# Reshaping a nanobody against an RNA polymerase sigma factor

The target is an RNA polymerase sigma factor from Hyphomicrobiales: MTSETARRRFTELVLPHLDDAYSLARWLAGATDAEDIVQDACMRALKALEGTSVESPRAWLLSIVRNAAYTWLAKNRPHAVILAGGAEDAEAHPSALNTLAAPSPEASLIEAADHMSVTTAIDELPLPFKETLVMREVNGLCYRDIAEATGVPIGTVMSRLARARALLVSKLGTAQ

The starting nanobody, numbered sequentially along the chain: EVQLVESGGGLVQAGGSLRLSCVASGINISTHRNAWYRQPPGNERDWVATIFRKMTFYADSVKGRFTVSRDNAKNTLYLQMNSLEPEDTATYYCWDFQSSIWGQGTLVTVSS

Here is the predicted structure of the unmutated complex.
Amino acid sequence: MTSETARRRFTELVLPHLDDAYSLARWLAGATDAEDIVQDACMRALKALEGTSVESPRAWLLSIVRNAAYTWLAKNRPHAVILAGGAEDAEAHPSALNTLAAPSPEASLIEAADHMSVTTAIDELPLPFKETLVMREVNGLCYRDIAEATGVPIGTVMSRLARARALLVSKLGTAQ
Amino acid sequence: EVQLVESGGGLVQAGGSLRLSCVASGINISTHRNAWYRQPPGNERDWVATIFRKMTFYADSVKGRFTVSRDNAKNTLYLQMNSLEPEDTATYYCWDFQSSIWGQGTLVTVSS
Repeated sequence: MTSETARRRFTELVLPHLDDAYSLARWLAGATDAEDIVQDACMRALKALEGTSVESPRAWLLSIVRNAAYTWLAKNRPHAVILAGGAEDAEAHPSALNTLAAPSPEASLIEAADHMSVTTAIDELPLPFKETLVMREVNGLCYRDIAEATGVPIGTVMSRLARARALLVSKLGTAQ
Repeated sequence: EVQLVESGGGLVQAGGSLRLSCVASGINISTHRNAWYRQPPGNERDWVATIFRKMTFYADSVKGRFTVSRDNAKNTLYLQMNSLEPEDTATYYCWDFQSSIWGQGTLVTVSS
């Protein structure tokens, strides 16, 4: 029976990374719905294990979590998905990306003085920048693993990280 | 000092029920990944169930018969075992992934 083999692979490849899965889901969809998203992702992972070689278990699982979270967001918070699409289109047109993501430094300093937390600043990032930042800074993935998990080239990962950090600096009011 | 202490094992007839407890000290398990494993006599330790927050996962051999749960106020992990079979005879261990700590184990013997 293949259930013993699938169980062993699940305990080795998925269960050790549930913290990472939850952290990503929480940042993408909020704490209230993160557990349902992770549960769904784990069911998808178990099904995929029947025919899949897994070389980077953490990146692989996080790609499934990301996809489950985006599916959930499309149904329940379509505005967040619309903003994600706008950010991706702006990447294809650099001047639009600069416009989309460039509030004035003085306005950002004033908002930071109103006690915006790092958590709030990250929550306000467009999804492509938020997921990339979270995978790097919270999950600790290397650039190659982030590229694999998000399905974009490493160069795109690097530019998204730079942009995410710039957006955070602007929101938190750090003048550097 | 971090400790996990299992209890509730014993001898039970086939078809019976037992509830195992695992009391944690030195850590707060409310947001941790916790698991039950079992080691049948002469065999390797085998995964039974995992709980993380409100999410639960079960080995196929116990699904529908066993329920893992947690009482955060008591910092205690539980395993409710129903419809016990002789094949469930094992030493049951609790495990905390975050601290990498095992409990000492509690023996469950199921007689026919």

All structures and binding effects described here are computed predictions, not measurements.

## CDR1 and CDR2 around the target's Leu18

The first mutant puts tryptophan in place of the binder's Phe57, which is predicted to hurt binding. Phenylalanine nestles among the target's Leu15, Leu18, Gln39 and Cys42. With tryptophan, no reliable complex emerges, perhaps because the larger ring fits poorly.

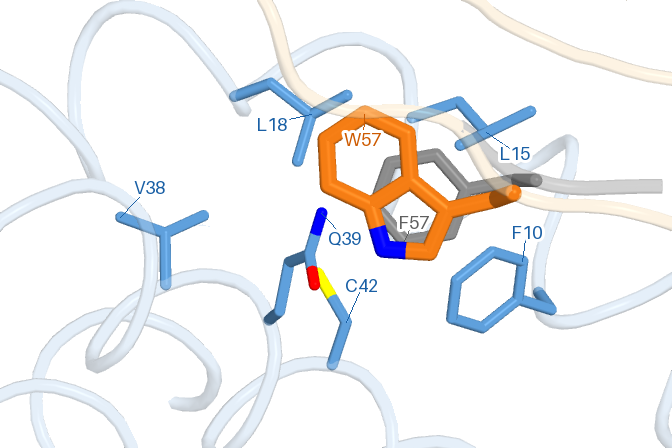
Tryptophan (new, orange) replaces Phe57 (old, gray) among target residues (blue) including Leu15, Leu18, Gln39 and Cys42. Only one of the repeated predictions is pictured each time, with dashes for its possible hydrogen bonds; the text goes by what most predictions agree on, which may be fewer bonds.

With lysine in place of Arg33, the nanobody should bind much more tightly than the starting design. Both side chains form a salt bridge with the target's Asp19, hydrogen-bond to its Leu15 and Pro16 backbone, and touch Leu18. Lysine no longer leans against Pro16 and Asp19, so its compact tip may fit more comfortably. The swap is kept.

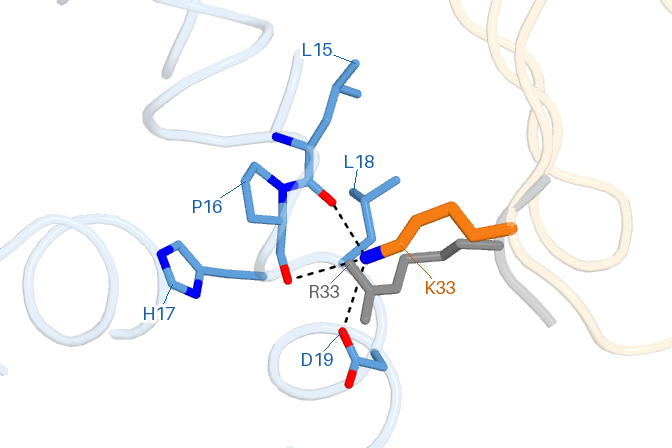
Lysine replaces Arg33 near the target's Leu15, Pro16 and Asp19.

The predicted effect of arginine in place of His32 is favorable. Neither residue makes lasting contact with the target, so the contacts leave the gain unexplained. Arg32 joins Lys33 in the best design so far.

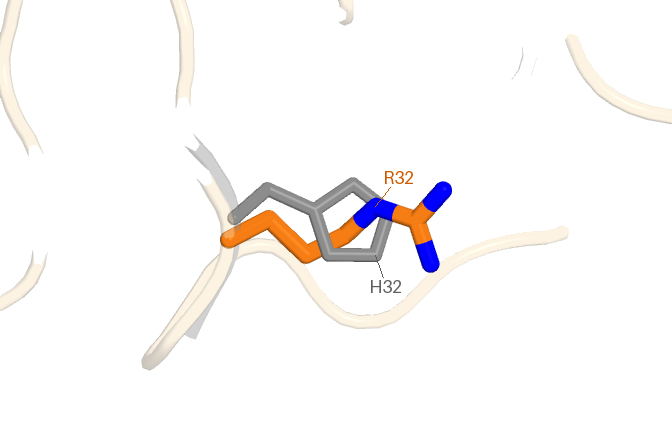
Arginine replaces His32, with no target residue close enough to show.

On this new background, tryptophan in place of Phe57 should make binding far less avid. Both rings touch the target's Phe10, Leu18, Gln39 and Cys42, but the binder's Asp46 loses its salt bridge to the target's Arg7. The extra bulk may shift how the nanobody sits.

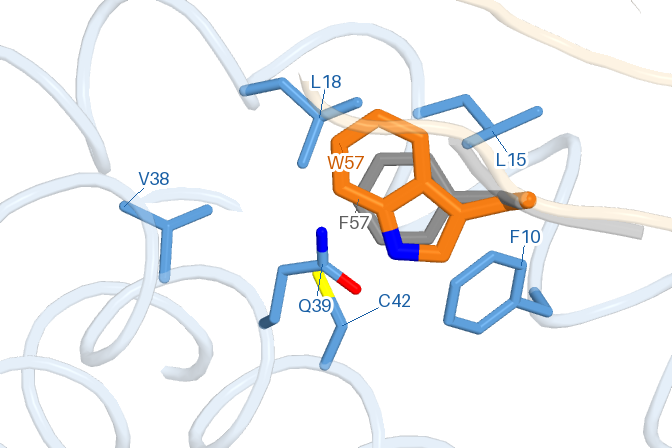
Tryptophan replaces Phe57 beside the target's Phe10, Leu18, Gln39 and Cys42.

Methionine in place of Phe57 hurts predicted binding badly. It still reaches the target's Phe10, Leu18 and Cys42 but misses Gln39, and the binder's Ala59 parts from the target's Arg7. A flexible hydrophobic chain seems a poor substitute for a flat ring here.

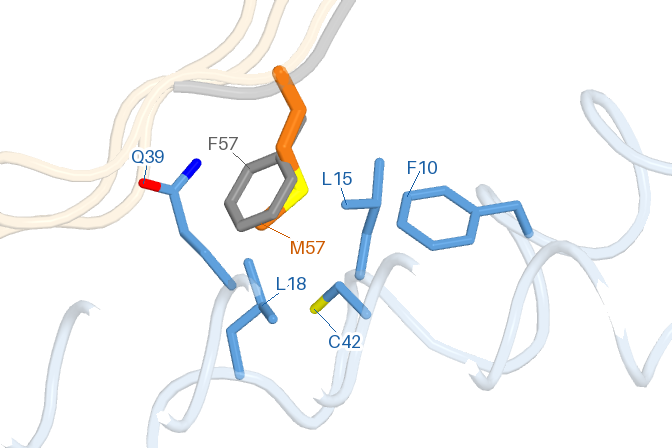
Methionine replaces Phe57 near the target's Phe10, Leu18, Gln39 and Cys42.

## From the target's Arg7 to Asp19

A mutant with glutamine in place of Ala59 and aspartate in place of Ser100 should bind more tightly than the best design so far. Alanine only rests against the target's Arg7, whereas glutamine's amide also hydrogen-bonds to it. Position 100 has no stable target contact either way, and the binder's Thr50 leaves the target's Leu15. The hydrogen bond is a plausible reason for the gain, but neither swap is tested alone. Both carry forward.

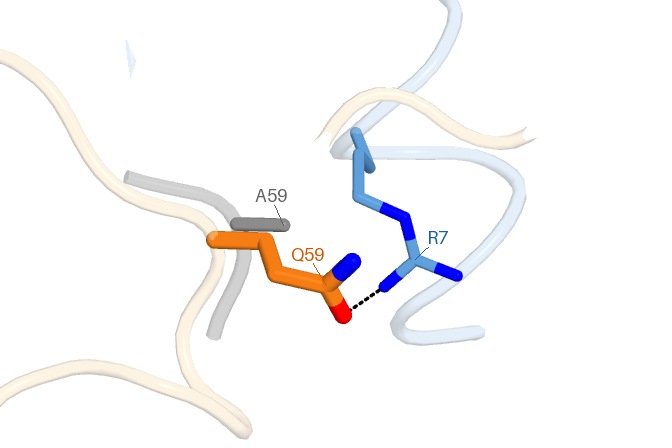
Glutamine replaces Ala59 beside the target's Arg7.

The computed effect of tyrosine in place of Phe52 with glutamine in place of Phe57 is strongly detrimental. The original rings share the target's Leu18, with Phe52 also touching Asp19 and Phe57 reaching Phe10, Leu15, Gln39 and Cys42. The mutant has no dependable binding geometry. Added polarity may suit this largely hydrophobic patch poorly, though either swap could be responsible.

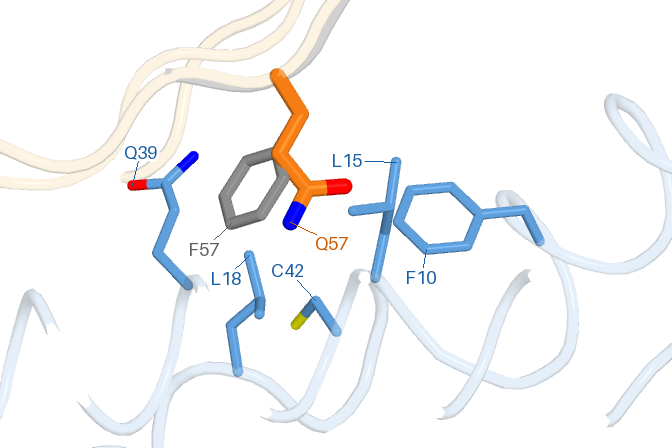
Glutamine replaces Phe57 near the target's Phe10, Leu18 and Cys42, with the mutant overlaid on the earlier design's pose.

Restoring arginine in place of Lys33 should make binding less avid. Arginine keeps the salt bridge to the target's Asp19 and the backbone hydrogen bonds, and it presses against Pro16 again. That extra touch evidently brings no net benefit, so Lys33 stays.

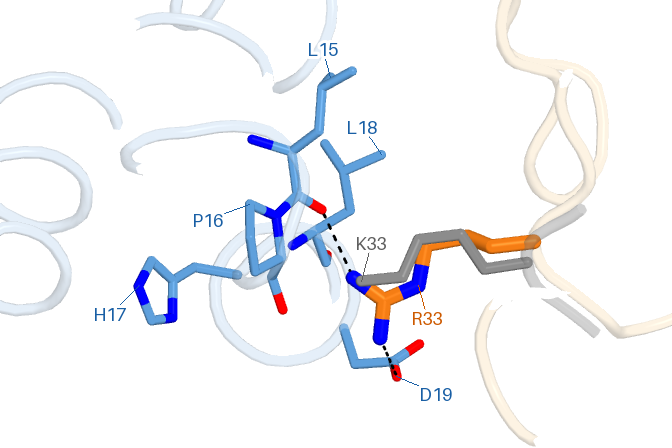
Arginine replaces Lys33 near the target's Leu15, Pro16 and Asp19.

## CDR3 beside the target's Leu15

Asparagine in place of Phe97 is predicted to hurt binding. The ring lies against the target's Leu15, while the short, polar asparagine makes no persistent contact with the target.

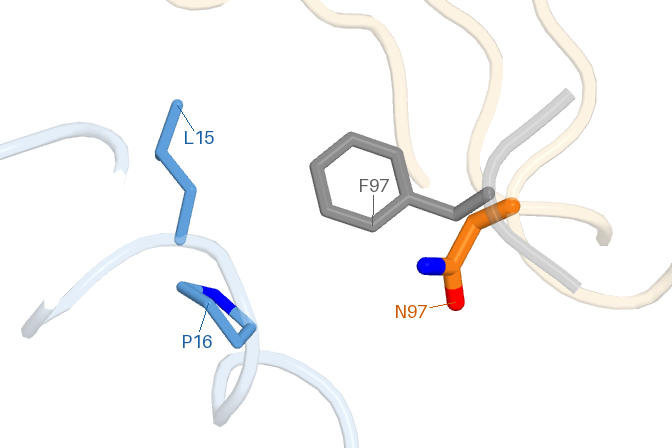
Asparagine replaces Phe97 near the target's Leu15 and Pro16.

With proline in place of Phe97, the nanobody should bind about as well as the best design so far, which keeps its phenylalanine. Proline also gives up the target's Leu15, so losing that contact cannot by itself explain asparagine's penalty. Polarity or loop shape may matter more.

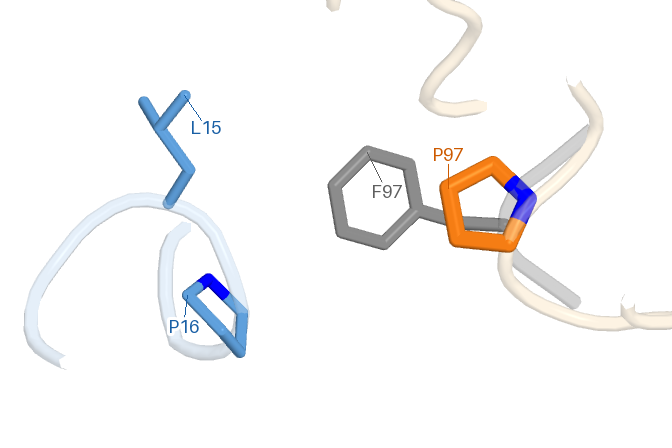
Proline replaces Phe97 near the target's Leu15 and Pro16.

## Around the target's Tyr22, Glu35 and Leu15

Arginine in place of Lys33, together with tyrosine in place of Arg53, has a strongly detrimental predicted effect. Beforehand, Lys33 pairs with the target's Asp19 and Arg53 lies along its Tyr22; afterwards, the complex cannot be modelled with confidence. Arg33 alone costs less, suggesting that Tyr53 adds to the damage, although it is never tried separately.

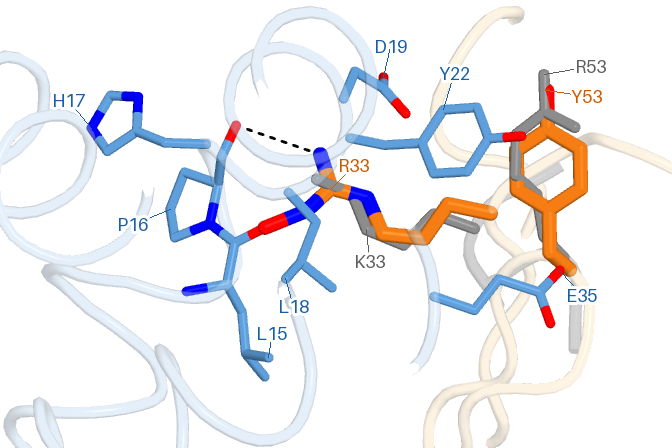
Arginine replaces Lys33 and tyrosine replaces Arg53, with the target's Pro16, Asp19, Tyr22 and Glu35 among the residues shown.

The binder with histidine in place of Lys54 should bind about as avidly as the best design so far. Lysine rests against the target's Glu35 and hydrogen-bonds to it through the binder's backbone. Histidine also touches and hydrogen-bonds to Glu35, and the binder's Met55 gains contact with the target's Gln39. Either residue appears to serve, and Lys54 remains.

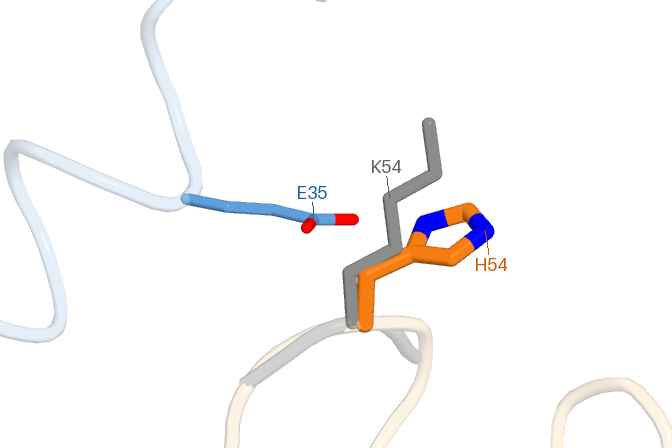
Histidine replaces Lys54 beside the target's Glu35.

Tryptophan in place of Phe52 hurts predicted binding. It keeps the target's Leu18 and Asp19 and adds Tyr22, while the binder's Thr50 regains the target's Leu15 and its Asp60 meets the target's Met1 and Thr2. However, the binder's Phe57 loses Leu15, and its Gln59 no longer hydrogen-bonds to the target's Arg7. The larger ring seems to gain contacts by disturbing more useful ones.

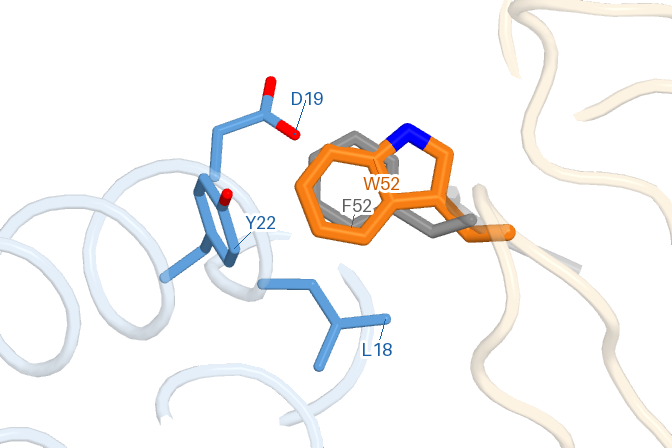
Tryptophan replaces Phe52 beside the target's Leu18, Asp19 and Tyr22.

With glycine in place of Arg53, the nanobody should bind much less tightly than the best design so far. The side chain that rests on the target's Tyr22 is gone, and no trustworthy complex is found. Arginine's long chain and flat, charged tip suit an aromatic neighbor, and glycine may also loosen the loop.

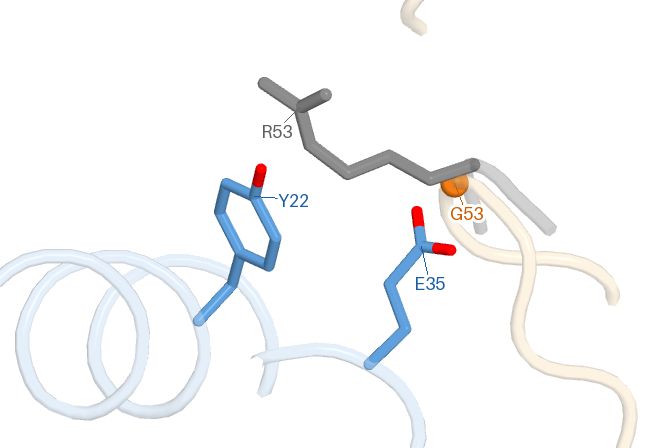
Glycine replaces Arg53 near the target's Tyr22 and Glu35, with the mutant overlaid on the earlier design's pose.

The predicted effect of methionine in place of Phe97 is roughly neutral, and the swap is not kept. Like phenylalanine, methionine touches the target's Leu15. Taken with proline and asparagine, this suggests a position that accepts varied shapes but prefers nonpolar ones.

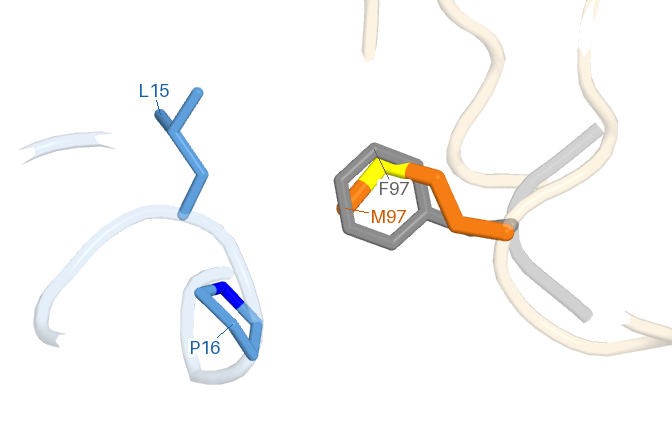
Methionine replaces Phe97 near the target's Leu15 and Pro16.

The binder with isoleucine in place of Phe52 should bind far less avidly. Phenylalanine spreads across the target's Leu18 and Asp19, whereas the mutant yields no convincing bound arrangement. Isoleucine is hydrophobic too, but its shorter, branched shape probably cannot cover the same surface.

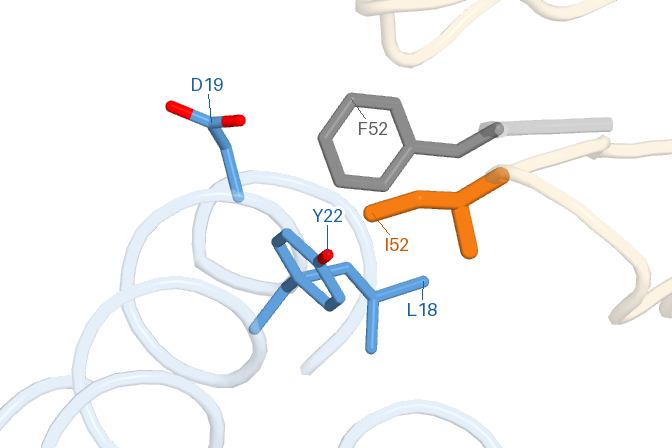
Isoleucine replaces Phe52 near the target's Leu18, Asp19 and Tyr22.

## What this target wants

The best design overall carries Arg32, Lys33, Gln59 and Asp100. Its interface is confidently modelled, and it is predicted to bind far better than the starting nanobody: EVQLVESGGGLVQAGGSLRLSCVASGINISTRKNAWYRQPPGNERDWVATIFRKMTFYQDSVKGRFTVSRDNAKNTLYLQMNSLEPEDTATYYCWDFQSDIWGQGTLVTVSS

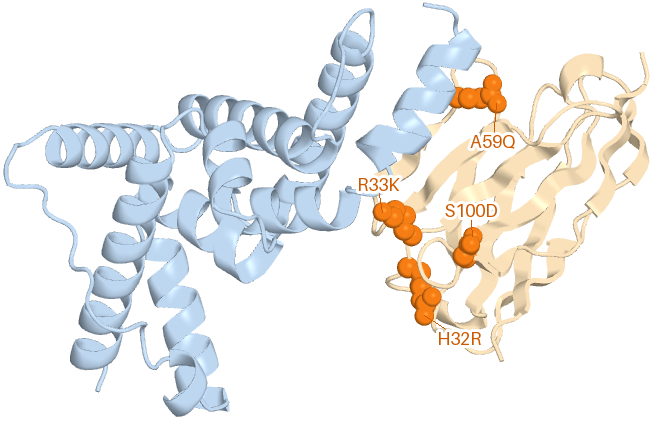
The final complex, with the target pale blue, the binder pale orange and the changed side chains as orange spheres.

The predictions favor phenylalanine at binder positions 52 and 57, covering the target's Leu18 and its neighbors. They prefer lysine to arginine at 33, where it meets the target's Asp19 and nearby backbone, and they favor keeping Arg53 against the target's Tyr22.

In the final model, the binder's Trp47 covers the target's Arg7, Phe10, Thr11 and Leu15, while its Glu44 and Asp46 pair with the target's Arg8 and Arg7. Its Met55 and Thr56 engage the helix running through the target's Glu35 and Gln39. None of these binder residues is varied. Gln59, which hydrogen-bonds to the target's Arg7, is favored as a pair with Asp100, and Arg32 helps without a clear contact.

There is more freedom at binder position 54, which takes lysine or histidine, and at 97, which takes phenylalanine, methionine or proline. The predictions argue against asparagine at 97, glycine at 53, and larger or non-aromatic replacements for Phe52 and Phe57, even when they add contacts.